# Editing an antibody Fv against a ribosome hibernation promoting factor

Target, from Planctomycetota (possibly one domain of the protein): MQFKVHGMNVGLTPSLVEHIEGRLSVALDGFSERIRQVIVRLSRDHSHEDSHEMTLKVQVDMGGVGTVYLEQDEHDLYAAVDMAATRLKRSVRRKINRQRDKQRPLGTGSASMSFAW

Starting Fv: VH: DVQLQESGPSLVKPSQTLSLTCSVTGDSDDNDIISWIRKFPGNRLEYMGYVLDIGISGYNPSLKSRISITRDTSKNQYYLDLNSVTTEDTATYYCANGGVRYWGQGTLVTVSA VL: DIVLTQSPATLSVTPGNSVSLSCRASQSIGFLVHWYQQKSHESPRLLIKYAYLRDSGIPSRFSGSGSGTDFTLSINSVETEDFGMYFCQQSSGDYFTFGGGTKLEIK

The site comprised a target helix running from Pro14 to Asp29, the preceding loop from Val10 to Thr13, and a nearby strand. Numbering is sequential along each chain, not an antibody scheme. All structures and binding effects were predicted from computer-generated interfaces, not measured. Each design was compared with the parent sequence, meaning the best one so far.

## The helix face and its flanks

The first design combined heavy-chain p.Asp29Ser/light-chain p.Phe96Leu. Asp29 had hydrogen-bonded to target Gln2, and Phe96 had packed against target Pro14, Ser15 and Glu18. Together, the edits brought a steep decline in predicted binding. No reliable pose emerged, perhaps because leucine covered the start of the helix less well than a ring.

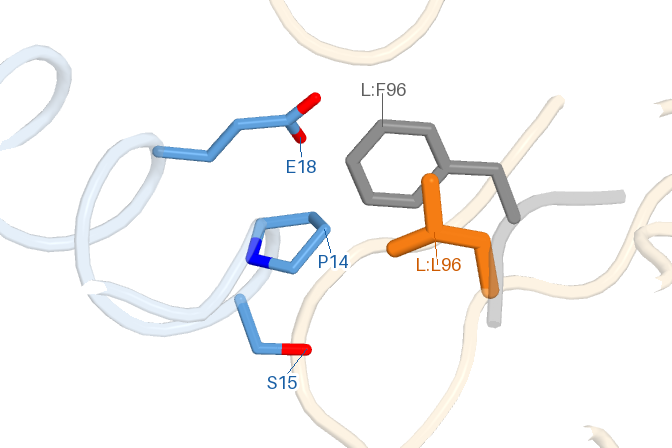
Light-chain p.Phe96Leu beside target Pro14, Ser15 and Glu18, with the old side chain gray, the new one orange and target residues blue. Only one of the repeated predictions is pictured each time, with dashes for its possible hydrogen bonds; the description keeps to bonds found in a majority of the models.

Heavy-chain p.Arg101Asn/light-chain p.Phe31Gln replaced an arginine salt-bridged to target Glu18 and Glu21, and a ring lying on target Gly22, Arg23 and Val26. The predicted effect was strongly detrimental. The Fv found no convincing placement, plausibly because charge pairing and hydrophobic cover disappeared together.

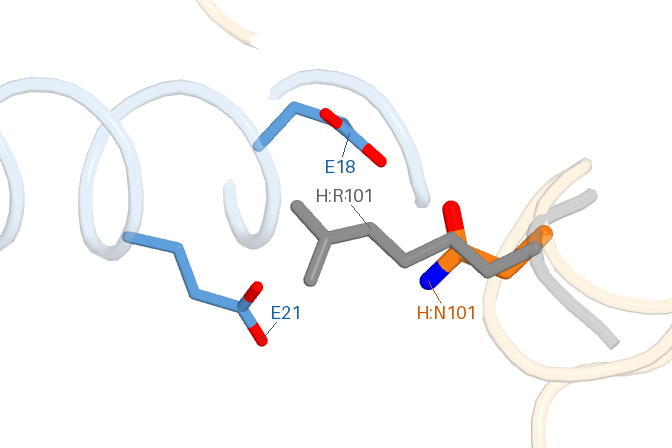
Heavy-chain p.Arg101Asn with target Glu18 and Glu21.

Next came heavy-chain p.Tyr50Arg/light-chain p.Leu53Phe. Tyr50 had rested on target Thr13 and Pro14, and Leu53 on target Ser25 and Asp29. Modelled binding worsened sharply, leaving the pose uncertain. Proline stacks well against aromatic rings, so arginine may have been a poor substitute.

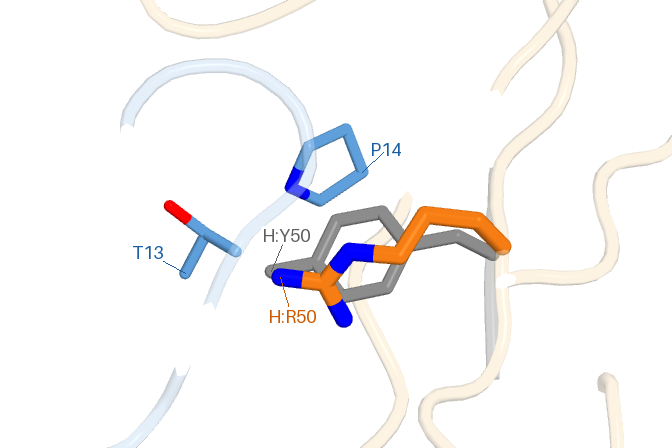
Heavy-chain p.Tyr50Arg overlaid on the parent pose, near target Thr13 and Pro14.

Heavy-chain p.Arg101Leu/light-chain p.Leu32Asp changed the salt-bridging arginine and a leucine that grazed target Glu18. This seemed to leave predicted affinity far lower. There was no dependable pose, but removing a positive charge and adding a negative one near the target's glutamates probably made a poor match.

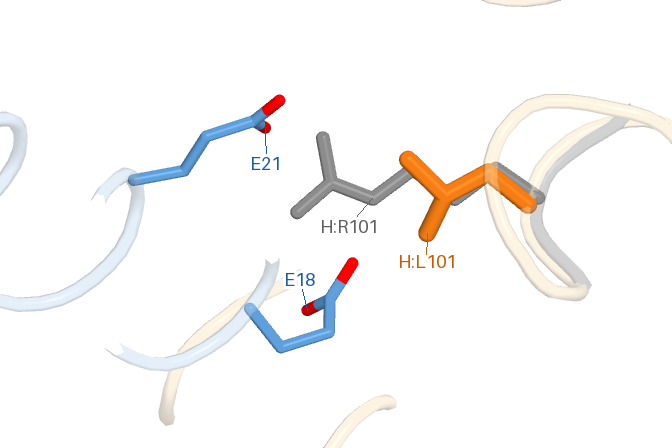
Heavy-chain p.Arg101Leu overlaid on the parent pose, near target Glu18 and Glu21.

Heavy-chain p.Tyr50Leu/light-chain p.Phe31Arg exchanged the rings on target Thr13 and Pro14 and on target Gly22, Arg23 and Val26. With both introduced, binding was expected to weaken greatly. The complex was not modelled with confidence; lost flat packing surfaces and repulsion from target Arg23 were both possible causes.

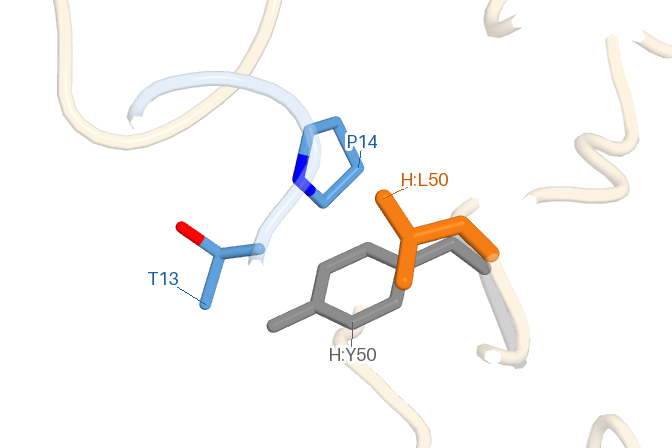
Heavy-chain p.Tyr50Leu overlaid on the parent pose, near target Thr13 and Pro14.

Light-chain p.Leu53Val/p.Ser91Gly trimmed residues packed against target Ser25 and Asp29, and against target Glu18, respectively. The result was no real shift in predicted binding. Val53 made no consistent contact and Gly91 only brushed Glu18. Light-chain Tyr50 lost its hydrogen bond to that glutamate, while light-chain His34 gained packing on it. Apparently the trimmed contacts were dispensable or compensated.

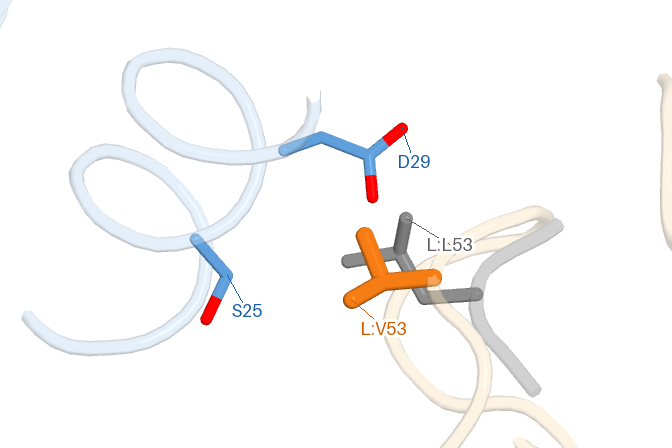
Light-chain p.Leu53Val with target Ser25 and Asp29.

## The rim and the light-chain loops

Heavy-chain p.Asn31Met/light-chain p.Tyr52Glu altered peripheral residues: Asn31 had skimmed target Val5, Val17 and Glu21, and Tyr52 target Val26 and Asp29. The computed effect was severely unfavorable, with no settled pose. Such faint contacts hardly explained it, although Glu52 may have repelled target Asp29.

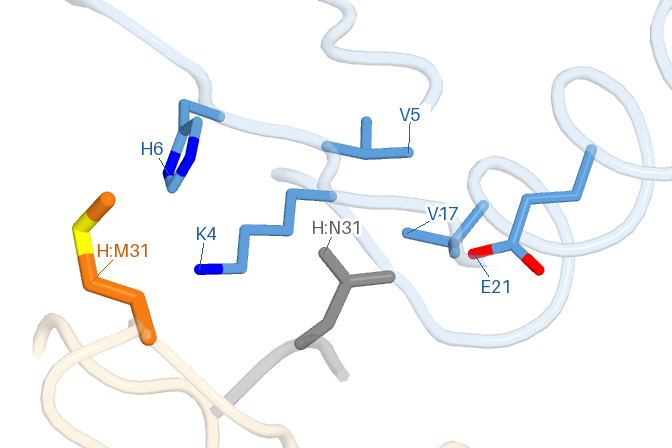
Heavy-chain p.Asn31Met overlaid on the parent pose, near target Val5, Val17 and Glu21.

In light-chain p.Phe31Ile/p.Leu53Ser, the outgoing residues had covered target Gly22, Arg23 and Val26, and target Ser25 and Asp29. Predicted binding fell heavily, and no trustworthy pose remained. Glycine leaves a flat patch on a helix, which branched isoleucine might fit poorly, though the serine could also have contributed.

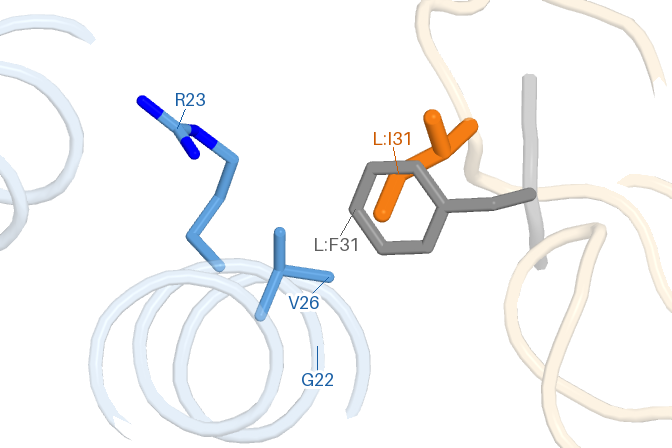
Light-chain p.Phe31Ile with target Gly22, Arg23 and Val26.

Light-chain p.Lys49Phe/p.Phe96Lys changed a framework lysine with no regular target contact and the ring on target Pro14, Ser15 and Glu18. Modelled affinity came out much lower, without a credible placement. Lysine's potential attraction to Glu18 may not have made up for the ring, or the framework edit may have disturbed the loops.

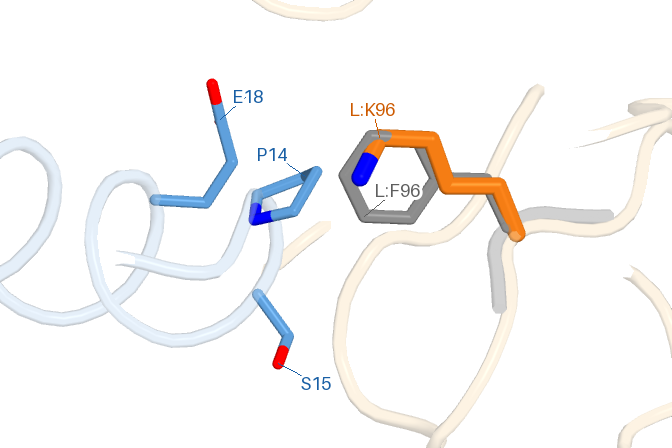
Light-chain p.Phe96Lys overlaid on the parent pose, near target Pro14, Ser15 and Glu18.

Light-chain p.Leu53Tyr/p.Ser91Arg enlarged the residues facing target Ser25 and Asp29, and target Glu18. With these in place, binding was predicted to weaken drastically. The docking was unresolved. Since glycine had been tolerated at position 91, arginine may simply have been too bulky, despite its complementary charge.

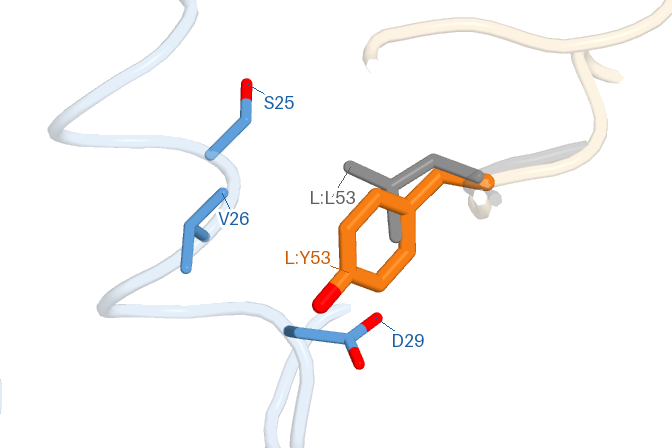
Light-chain p.Leu53Tyr overlaid on the parent pose, near target Ser25, Val26 and Asp29.

## The strand and helix contacts

Heavy-chain p.Asp29Val/light-chain p.Leu32Phe replaced the hydrogen-bond partner of target Gln2 and the leucine grazing target Glu18. This gave a large improvement in predicted binding, and the design became the parent sequence. Val29 only brushed target Lys4, but Phe32 packed on target His19, and light-chain Tyr50 gained a hydrogen bond to the Glu18 backbone. A closer fit to the helix seemed the likely reason, though neither edit was tested alone.

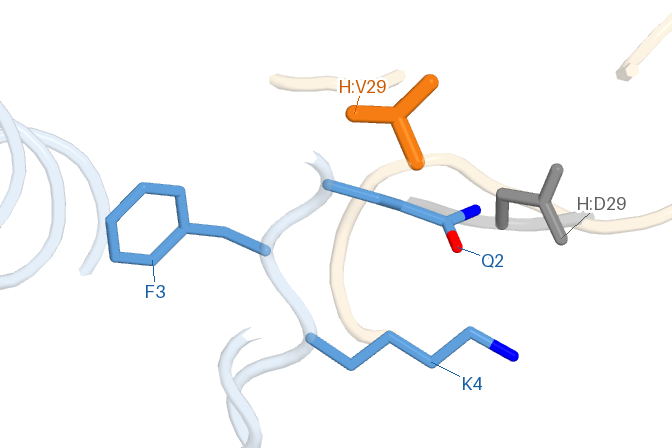
Heavy-chain p.Asp29Val with target Gln2, Phe3 and Lys4.

Heavy-chain p.Ile33Val/p.Tyr50Lys changed two residues that both packed on target Thr13 and Pro14 in the new parent. The predicted effect was very damaging, and no firm pose was found. A shorter side chain and a flexible, charged one probably cradled the proline poorly.

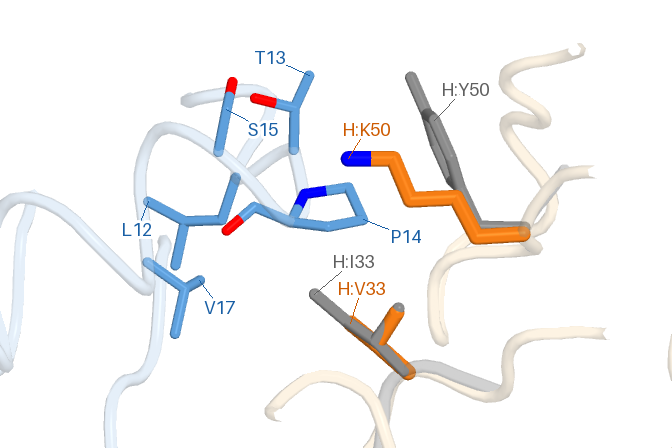
Heavy-chain p.Ile33Val/p.Tyr50Lys overlaid on the parent pose, near target Leu12, Thr13 and Pro14.

Heavy-chain p.Val29Glu/p.Tyr50Val followed, replacing the valine near target Lys4 and the ring on target Thr13 and Pro14. Computed binding deteriorated badly, with the placement left in doubt. Any attraction between glutamate and Lys4 was presumably too little to offset losing the tyrosine.

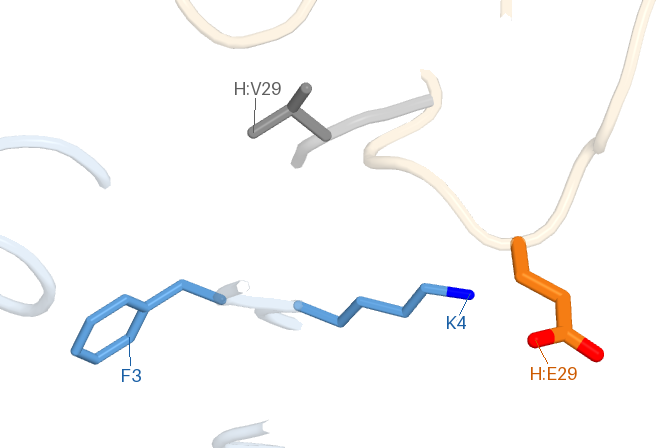
Heavy-chain p.Val29Glu overlaid on the parent pose, near target Phe3 and Lys4.

## The acidic patch and the loop before the helix

Heavy-chain p.Gly98Phe/p.Arg101Tyr edited CDR-H3, where Gly98 had lightly touched target Glu18 and Arg101 was salt-bridged to target Glu21 in this parent. Predicted affinity ended up far lower. Tyr101 packed on and hydrogen-bonded to Glu18, while Phe98 still only skimmed it. A neutral hydrogen bond may have been no substitute for the salt bridge, and replacing glycine could have strained the loop.

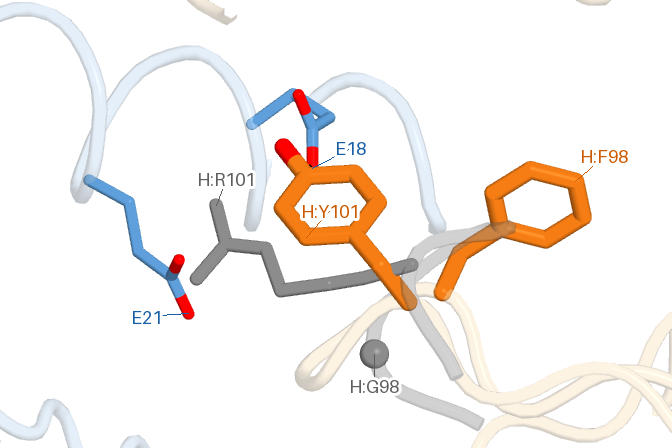
Heavy-chain p.Gly98Phe/p.Arg101Tyr with target Glu18 and Glu21.

Heavy-chain p.Leu52Asn/light-chain p.Gly30Asp replaced a leucine packed on target Gly11 and Leu12, and a glycine without lasting target contact. With both introduced, binding was predicted to improve, and this became the parent sequence. Asn52 hydrogen-bonded to the backbone of target Leu12, and Asp30 formed a salt bridge with target Arg23.

New packing also joined heavy-chain Ile33 to Leu12, heavy-chain Ile54 to Gly11 and light-chain Phe32 to Arg23, while light-chain Phe96 lost its packing on target Ser15. Giving partners to an exposed backbone and a positive charge probably helped, though their shares could not be separated.

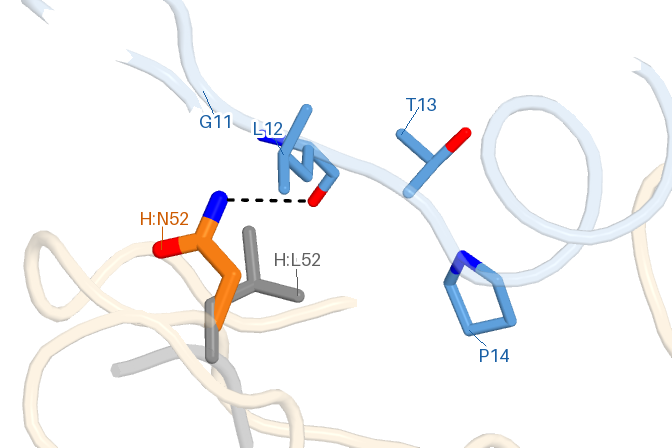
Heavy-chain p.Leu52Asn with target Gly11, Leu12, Thr13 and Pro14.

Heavy-chain p.Ile33Ala/light-chain p.Phe31Ala shortened the residues covering target Leu12, Thr13 and Pro14, and target Gly22, Arg23 and Val26. What followed was a decline in predicted binding. Ala33 just reached Pro14, and Ala31 made no stable contact. Heavy-chain Ile54 lost its packing on Gly11, heavy-chain Arg101 its salt bridge to Glu21, and light-chain His34 its hydrogen bond to Glu18, suggesting that the larger side chains had helped seat the whole Fv.

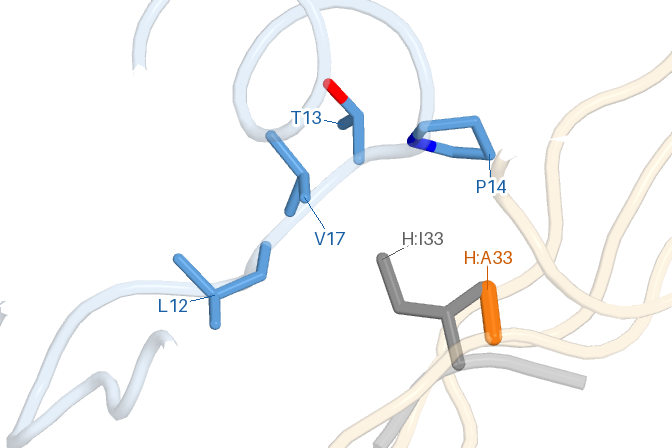
Heavy-chain p.Ile33Ala with target Leu12, Thr13, Pro14 and Val17.

## What the predictions favored at this site

The best design carried heavy-chain p.Asp29Val/p.Leu52Asn and light-chain p.Gly30Asp/p.Leu32Phe. It had a confidently modelled interface and far better predicted binding than the start.

Final Fv: VH: DVQLQESGPSLVKPSQTLSLTCSVTGDSVDNDIISWIRKFPGNRLEYMGYVNDIGISGYNPSLKSRISITRDTSKNQYYLDLNSVTTEDTATYYCANGGVRYWGQGTLVTVSA VL: DIVLTQSPATLSVTPGNSVSLSCRASQSIDFFVHWYQQKSHESPRLLIKYAYLRDSGIPSRFSGSGSGTDFTLSINSVETEDFGMYFCQQSSGDYFTFGGGTKLEIK

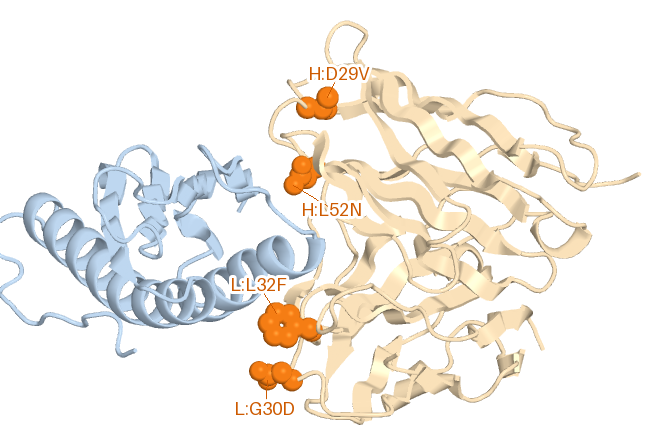
The final complex, with the target pale blue, the binder pale orange and side chains that differ from the start as orange spheres.

Because edits always came in pairs, preferences at single positions remained inferences. Around target Glu18, the predictions favored a positive charge at heavy-chain Arg101, which also reached Glu21, and hydrogen-bond donors at light-chain His34 and Tyr50. Light-chain position 91 appeared to suit a small residue.

Along the helix, they favored aromatic cover: heavy-chain Tyr50 and light-chain Phe96 on target Pro14, light-chain Phe31 on Gly22, Arg23 and Val26, and light-chain Phe32 on His19 and Arg23. The target loop suited hydrophobic packing from heavy-chain Ile33 and Ile54, plus a backbone hydrogen bond from heavy-chain Asn52. Target Arg23 suited an acidic partner at light-chain position 30, whereas the hydrogen bond to target Gln2 was expendable.

The predictions argued against replacing heavy-chain Arg101 with neutral residues, giving up the rings at heavy-chain position 50 or light-chain positions 31 and 96, crowding Glu18, and placing acidic side chains beside the target's own.